Side-chain replacements in a minibinder against a DUF1971 protein

The target was a DUF1971 domain-containing protein from Alphaproteobacteria.

Target sequence: MNGRSHSQTSQPTDGPDAASAPAPYRSTPVFDAATLPAALRADHSLKAGTWGLIQVLEGEVRLTYSDPHMTTVLKPGTPGRIGPQQVHFVEPLGPMKMRVEFYDRPPDG

Starting minibinder sequence: SNNAFENEFMVLFEAQGPSPEMEKLYEEFKKEMKKAKTYEEKRAVFLKFKKKMMELAKKEDQQ

Predicted structure:
């Protein structure tokens, strides 16, 4: 009885397969522009078998990939997707808060 | 709260991917970093464990 009409509208708008999405095996603390580690601001990549998802909590962050070269702006609701061995770096575009989630398989979302 | 050396080490560590040996190394790093009081002590712990991490990564790549 519970949840028949109350919960239907909240699930479809969040995208498909939220209940089946893999969970990250680790997340960083929240960083701001002052605490963002230097390694993230310079070209780097993740070892084979590791995926990253950059979650911006406040503000904007520019994500740049090297191959193919592509730049995009991340913000709340617009995460950055990092595949294994994909060279990239980030730059704060002003005050911001972000974290990185790490997965041992492709994240959905 | 994490200091700058802890944050830097953690992102380098996460780039190595999951492994039981890397997790143990990270736990050891955190324990030694808690004992470090001065900037120079923290820097020494960071450099020591960064070297260990790179050596372990090389060993795991050979397996």
């Amino acid at each position: 009885m519970n949840g028949r009409s109350h919960s239907q509208t909240s699930q479809p708008t969040d995208g498909p397969d939220a209940a089946s999405a893999p969970a990250p095996y680790r997340s960083t603390p929240v960083f701001d522009a002052a605490t963002l580690p230097a390694a993230l601001r310079a070209d780097h990549s993740l070892k084979a078998g590791t995926w990253g998802l950059i979650q911006v909590l406040e503000g904007e962050v520019r994500l740049t990939y090297s191959d193919p070269h592509m730049t995009t702006v991340l913000k709340p609701g617009t995460p950055g997707r990092i595949g294994p061995q994909q060279v990239h770096f980030v730059e704060p575009l002003g005050p911001m808060k972000m974290r990185v989630e790490f997965y041992d398989r492709p994240p959905d979302g | 709260s994490n200091n700058a050396f802890e944050n830097e080490f953690m992102v380098l560590f996460e780039a190595q991917g999951p492994s039981p040996e890397m997790e143990k190394l990270y736990e050891e790093f955190k324990k030694e970093m808690k004992k470090a009081k001065t900037y120079e002590e923290k820097r020494a712990v960071f450099l020591k464990f960064k070297k260990k991490m790179m050596e372990l990564a090389k060993k795991e790549d050979q397996q």

None of these binders was made or tested, and all structures and binding effects are computed predictions.

The first candidate, M10F+E14H, was predicted to lose much of the starting design's affinity. On the binder's first helix, M10 had rested against target T28, while E14 had lain against target R26 and F102 and formed a salt bridge with the arginine. The variant could not be placed reliably on the target, so it offered no contacts to inspect, and neither replacement could be blamed alone. The starting design remained the baseline.

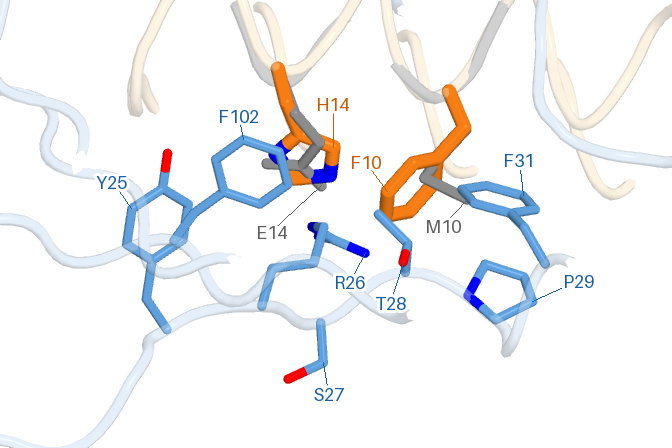
M10F+E14H near target R26, T28 and F102, with old side chains in gray, new ones in orange and target residues in blue. These views use one predicted model apiece and draw its polar contacts as dashes; the discussion ignores those that don't recur across predictions.

When placed in the baseline, F13V seemed favorable to predicted binding. Binder F13 had only grazed target R26, and the valine had no lasting contact, but the backbone of neighboring E14 gained a hydrogen bond to target Y25. Removing the bulky ring may have let this part of the helix settle more closely. F13V was carried forward.

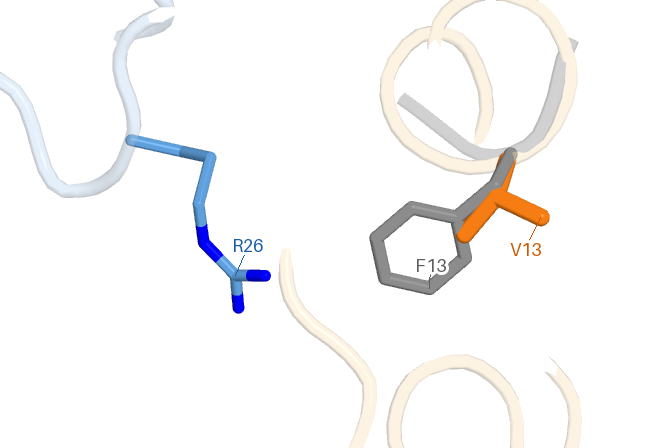
F13V beside target R26.

In the G17T variant, the modelled interaction was greatly weakened. Binder G17, in the loop after the first helix, had brushed target Y25 and T50. Threonine only brushed target K47, and the backbone hydrogen bond from binder E14 to target Y25 disappeared. Glycine can adopt backbone angles that are costly for other residues, and the loop may have needed that freedom. The baseline kept G17.

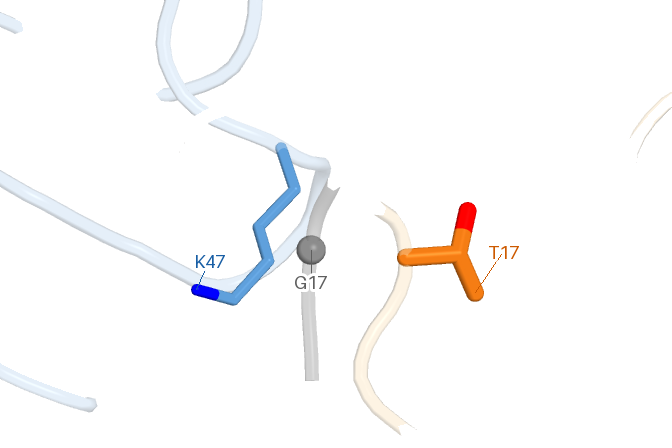
G17T beside target K47, with the old binder laid onto the new pose.

Introducing E8L+V11I gave a steep decline in predicted binding. Binder E8 had lain against target P37 and A38 and hydrogen-bonded to the backbone of target A38 and A39. One helical turn along, V11 had nestled among the hydrophobic target residues F31, P37 and L40. Leucine cannot make the glutamate's hydrogen bonds, and isoleucine might have crowded the patch, but no trustworthy complex emerged to check either idea. Both were dropped.

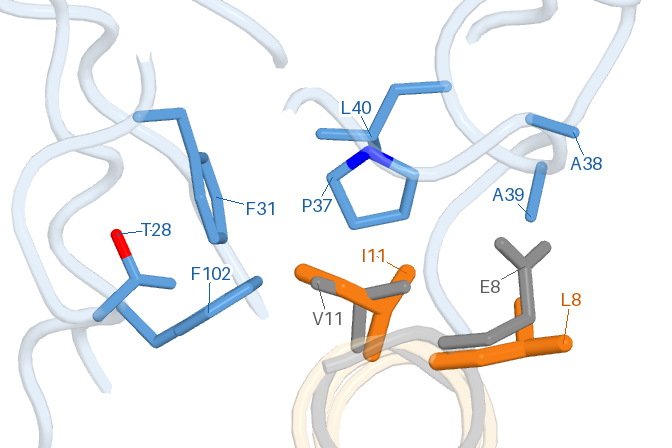
E8L+V11I near target F31, P37, A38, A39 and L40.

The E8T variant was expected to lose a great deal of affinity. Threonine only skimmed target P37 and A39, the hydrogen bonds to the target backbone vanished, and binder V11 lost contact with target P37. Exposed backbone NH groups at the start of a helix are good partners for a carboxylate. Threonine, though polar, was probably too short to reach those of target A38 and A39. E8 stayed.

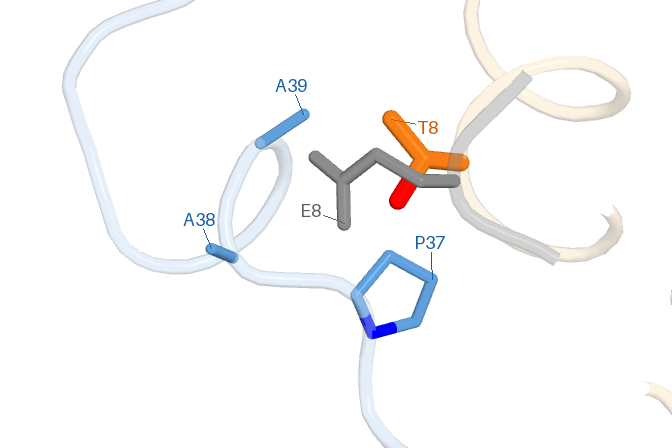
E8T facing target P37, A38 and A39.

Added to the baseline, E14D+E27Q appeared to favor binding in the prediction. The shorter D14 kept the glutamate's contacts with target Y25, R26 and F102, salt bridge included, and the backbone of binder G17 gained a hydrogen bond to target Y25. Position 27, on the binder's second helix, had no consistent target contact before or after. Aspartate may have drawn the loop closer, although removing the charge at position 27 could also have helped. Both entered the baseline.

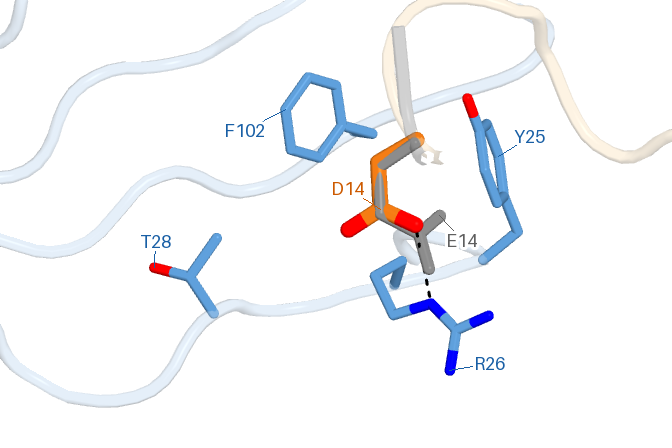
E14D among target Y25, R26, T28 and F102.

In the M10L+D14E variant, the predicted strength of the interaction was roughly preserved. Binder M10 had touched target T28, P29 and F31, whereas leucine touched R26 and T28. E14 retained the aspartate's contacts and added a hydrogen bond to target Y25. Elsewhere, binder L12 gained contact with target A39, while binder G17 lost its bond to target Y25. The gains and losses may have cancelled, and the baseline was unchanged.

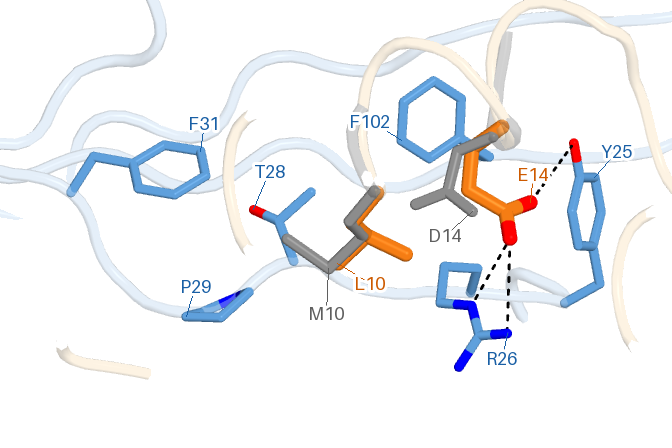
M10L+D14E near target Y25, R26, T28, P29 and F31.

Introducing N7V brought a sharp drop in computed binding. Both side chains, on the binder's first helix, lay against target F31, and binder E8 even gained contact with target A39, so the contacts did not explain the result. A more hydrophobic residue beside an aromatic ring was no guarantee of improvement. N7 was retained.

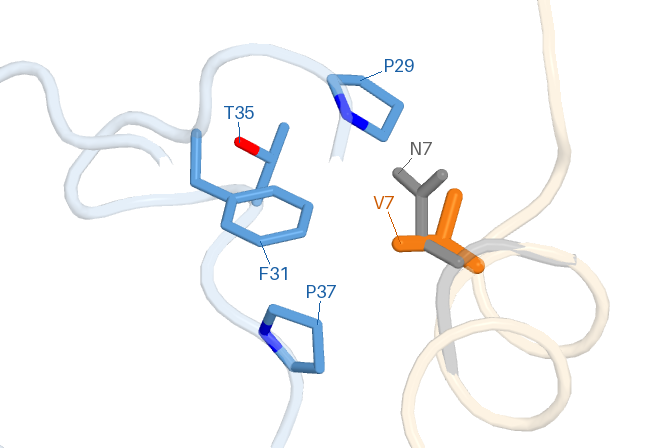
N7V near target P29, F31, T35 and P37.

The candidate carrying E8L alone was predicted to lose affinity heavily. Leucine rested on target A39 but gave up the glutamate's contacts with target P37 and A38, along with its hydrogen bonds. This suggested that nonpolar bulk could not substitute for a polar group matched to the target backbone. The replacement was discarded.

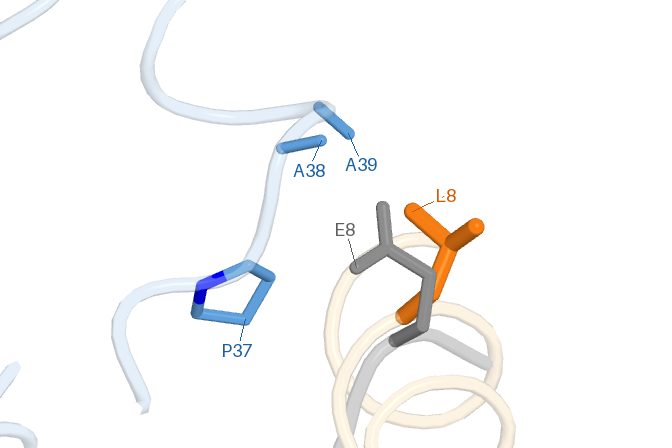
E8L facing target P37, A38 and A39.

In the baseline, E8I+Q16W seemed highly unfavorable to modelled binding. Isoleucine removed the carboxylate that had bonded to target A38 and A39, while tryptophan replaced a glutamine at the end of the binder's first helix that had lightly touched target K47 and T50. No dependable bound arrangement was found, and this candidate could not separate the two effects. Neither replacement was kept.

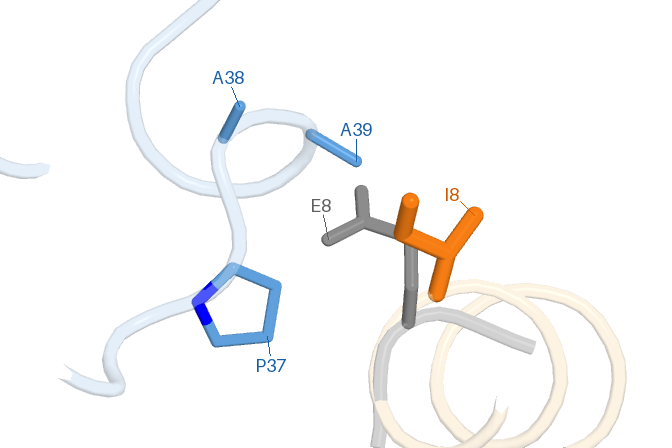
E8I facing target P37, A38 and A39.

With Q16W alone, the predicted interaction was severely weakened. Again the binder could not be positioned with confidence, even with E8 intact. Although Q16 had made only glancing contact with target K47 and T50, there may have been too little room there for a large, rigid ring. The baseline kept glutamine.

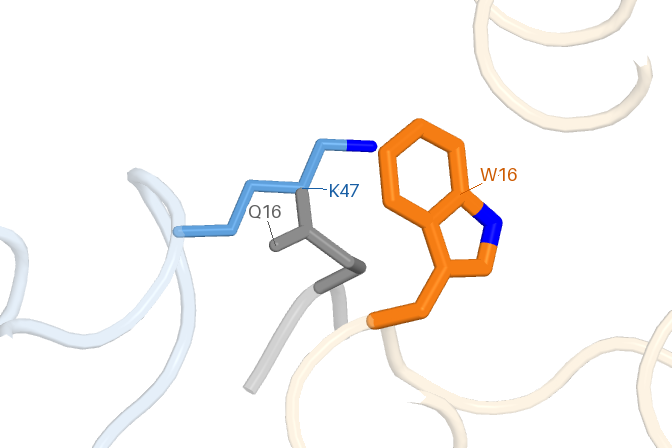
Q16W beside target K47.

Introducing E8V+E23D produced a decline in predicted binding. Valine still touched target P37 but made no hydrogen bonds to target A38 and A39. On the binder's second helix, D23 preserved the salt bridge that E23 had made with target R26. Position 8 was therefore the likelier cause, though neither replacement was tried alone. The pair was set aside.

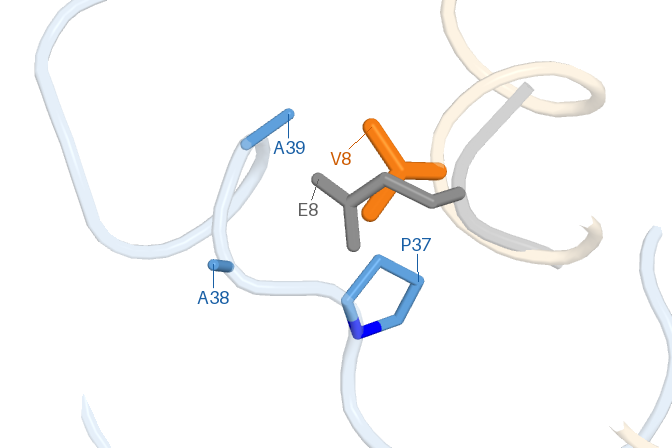
E8V facing target P37, A38 and A39.

The D14Y variant was expected to gain affinity. Tyrosine kept the backbone hydrogen bond to target Y25 and the contacts with target R26 and F102, and it also reached target T28. The salt bridge at this position was gone, so a negative charge was evidently dispensable here. The ring's broader coverage of the target surface may have more than compensated. Y14 joined the baseline.

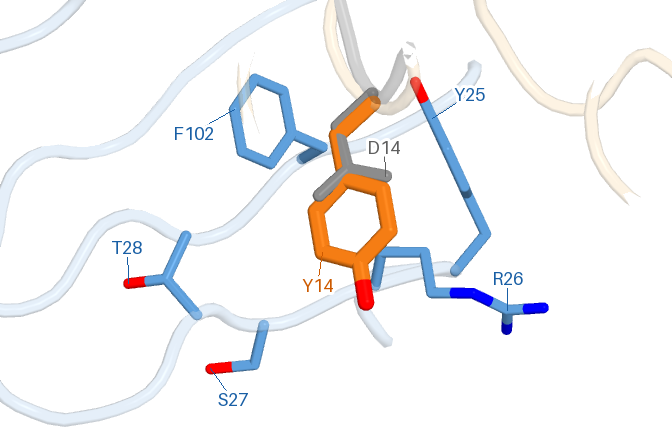
D14Y among target Y25, R26, T28 and F102.

Placed in that baseline, Y14S+P18N appeared favorable to computed binding. Serine gave up the ring's packing against target R26 and T28 but hydrogen-bonded to R26, while keeping the contact with target F102 and the backbone bond to target Y25. In the binder's loop, N18 lay against target Y25 and D104 as proline had, and added a hydrogen bond to D104. Binder M10 and Y26 now met target R26, and binder L12 met target A39, although binder G17 lost its bond to target Y25. The small serine may have let its neighbors gather around the arginine while asparagine secured the loop, but their separate contributions were unknown. Both were carried forward.

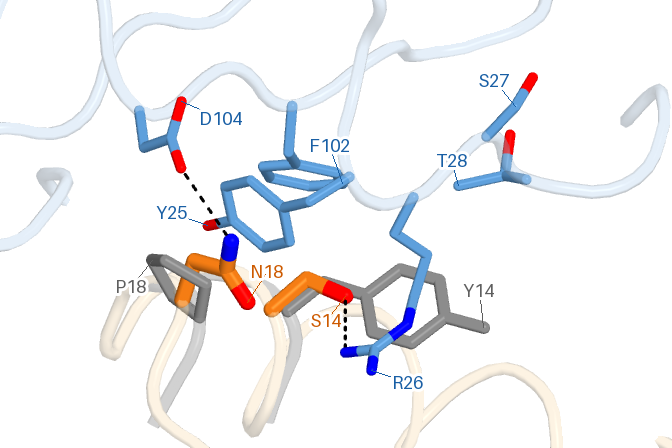
Y14S+P18N near target Y25, R26, F102 and D104.

In the G17M variant, the modelled interaction was weakened. Glycine had lightly touched target Y25, K47 and T50, and methionine grazed only the last two. Binder Q16 gained contact with target K47, but binder M10 lost its packing against target R26, binder N18 its packing against target D104, and binder E60 its salt bridge with target K47. As with threonine, a side chain here seemed to disturb contacts elsewhere while adding little of its own. G17 stayed.

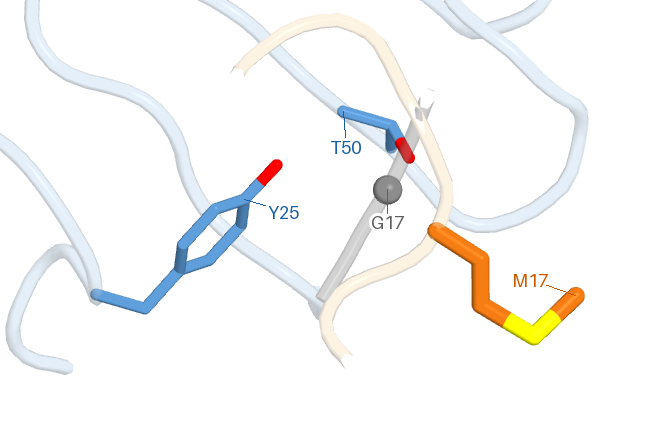
G17M near target Y25 and T50.

Introducing A15M+N18P gave essentially no shift in predicted binding. On the binder's first helix, M15 kept alanine's backbone-to-backbone hydrogen bond with target K47 and added contacts with target A39, H44 and L46. Proline still lay against target Y25 and D104 but lacked asparagine's hydrogen bond to D104. The added packing may have offset that loss, or both changes may have mattered little. Neither was adopted.

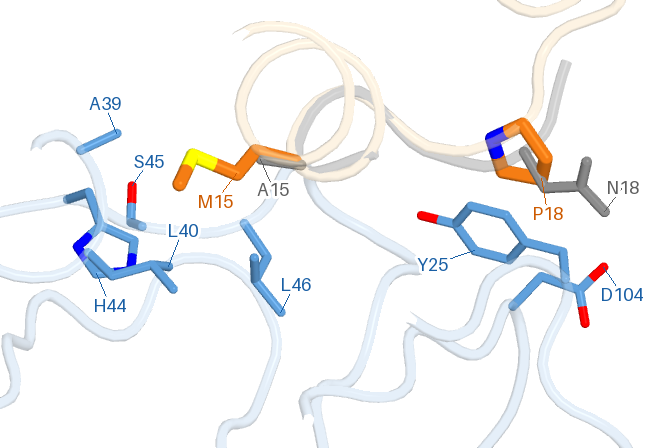
A15M+N18P near target Y25, A39, H44, L46 and D104.

The best design overall was the baseline established by Y14S+P18N. It differed from the start by F13V+E14S+P18N+E27Q and was predicted to bind far better.

Final sequence: SNNAFENEFMVLVSAQGNSPEMEKLYQEFKKEMKKAKTYEEKRAVFLKFKKKMMELAKKEDQQ

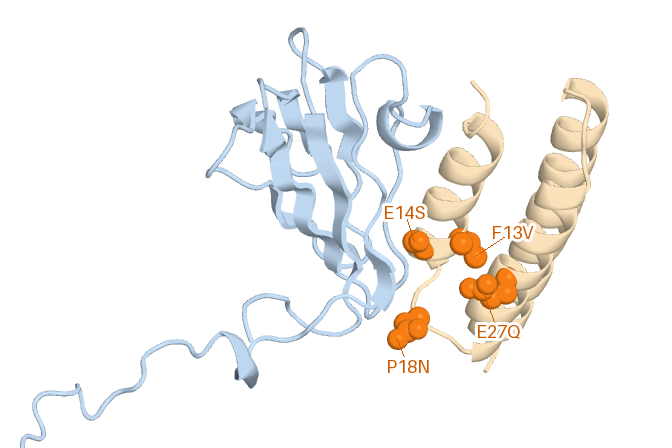
The whole final complex, with the target in pale blue, the binder in pale orange and side chains that differ from the start as orange spheres.

For this target, the predictions favored an interface carried mainly by the binder's first helix. They preferred glutamate at position 8, hydrogen-bonded to the backbone of target A38 and A39, and asparagine over valine at position 7, beside target F31. Hydrophobic binder residues M10, V11 and L12 covered target T28, P29, F31, P37, A39 and L40, while the backbone of binder A15 bonded to target K47. Position 14, facing target R26 and F102, accepted acidic, aromatic and small polar side chains, and the best combination was S14 with a hydrogen-bonding N18 in the loop. Valine was preferred to phenylalanine at position 13. Acidic binder residues supplied salt bridges, E23 to target R26 and E60 and D61 to target K47, although the need for those charges was never tested.

The predictions argued against threonine or aliphatic residues at binder position 8, tryptophan at position 16 and the pair M10F+E14H. They also favored leaving glycine at position 17, where both replacements lowered predicted binding even though the position made little direct contact.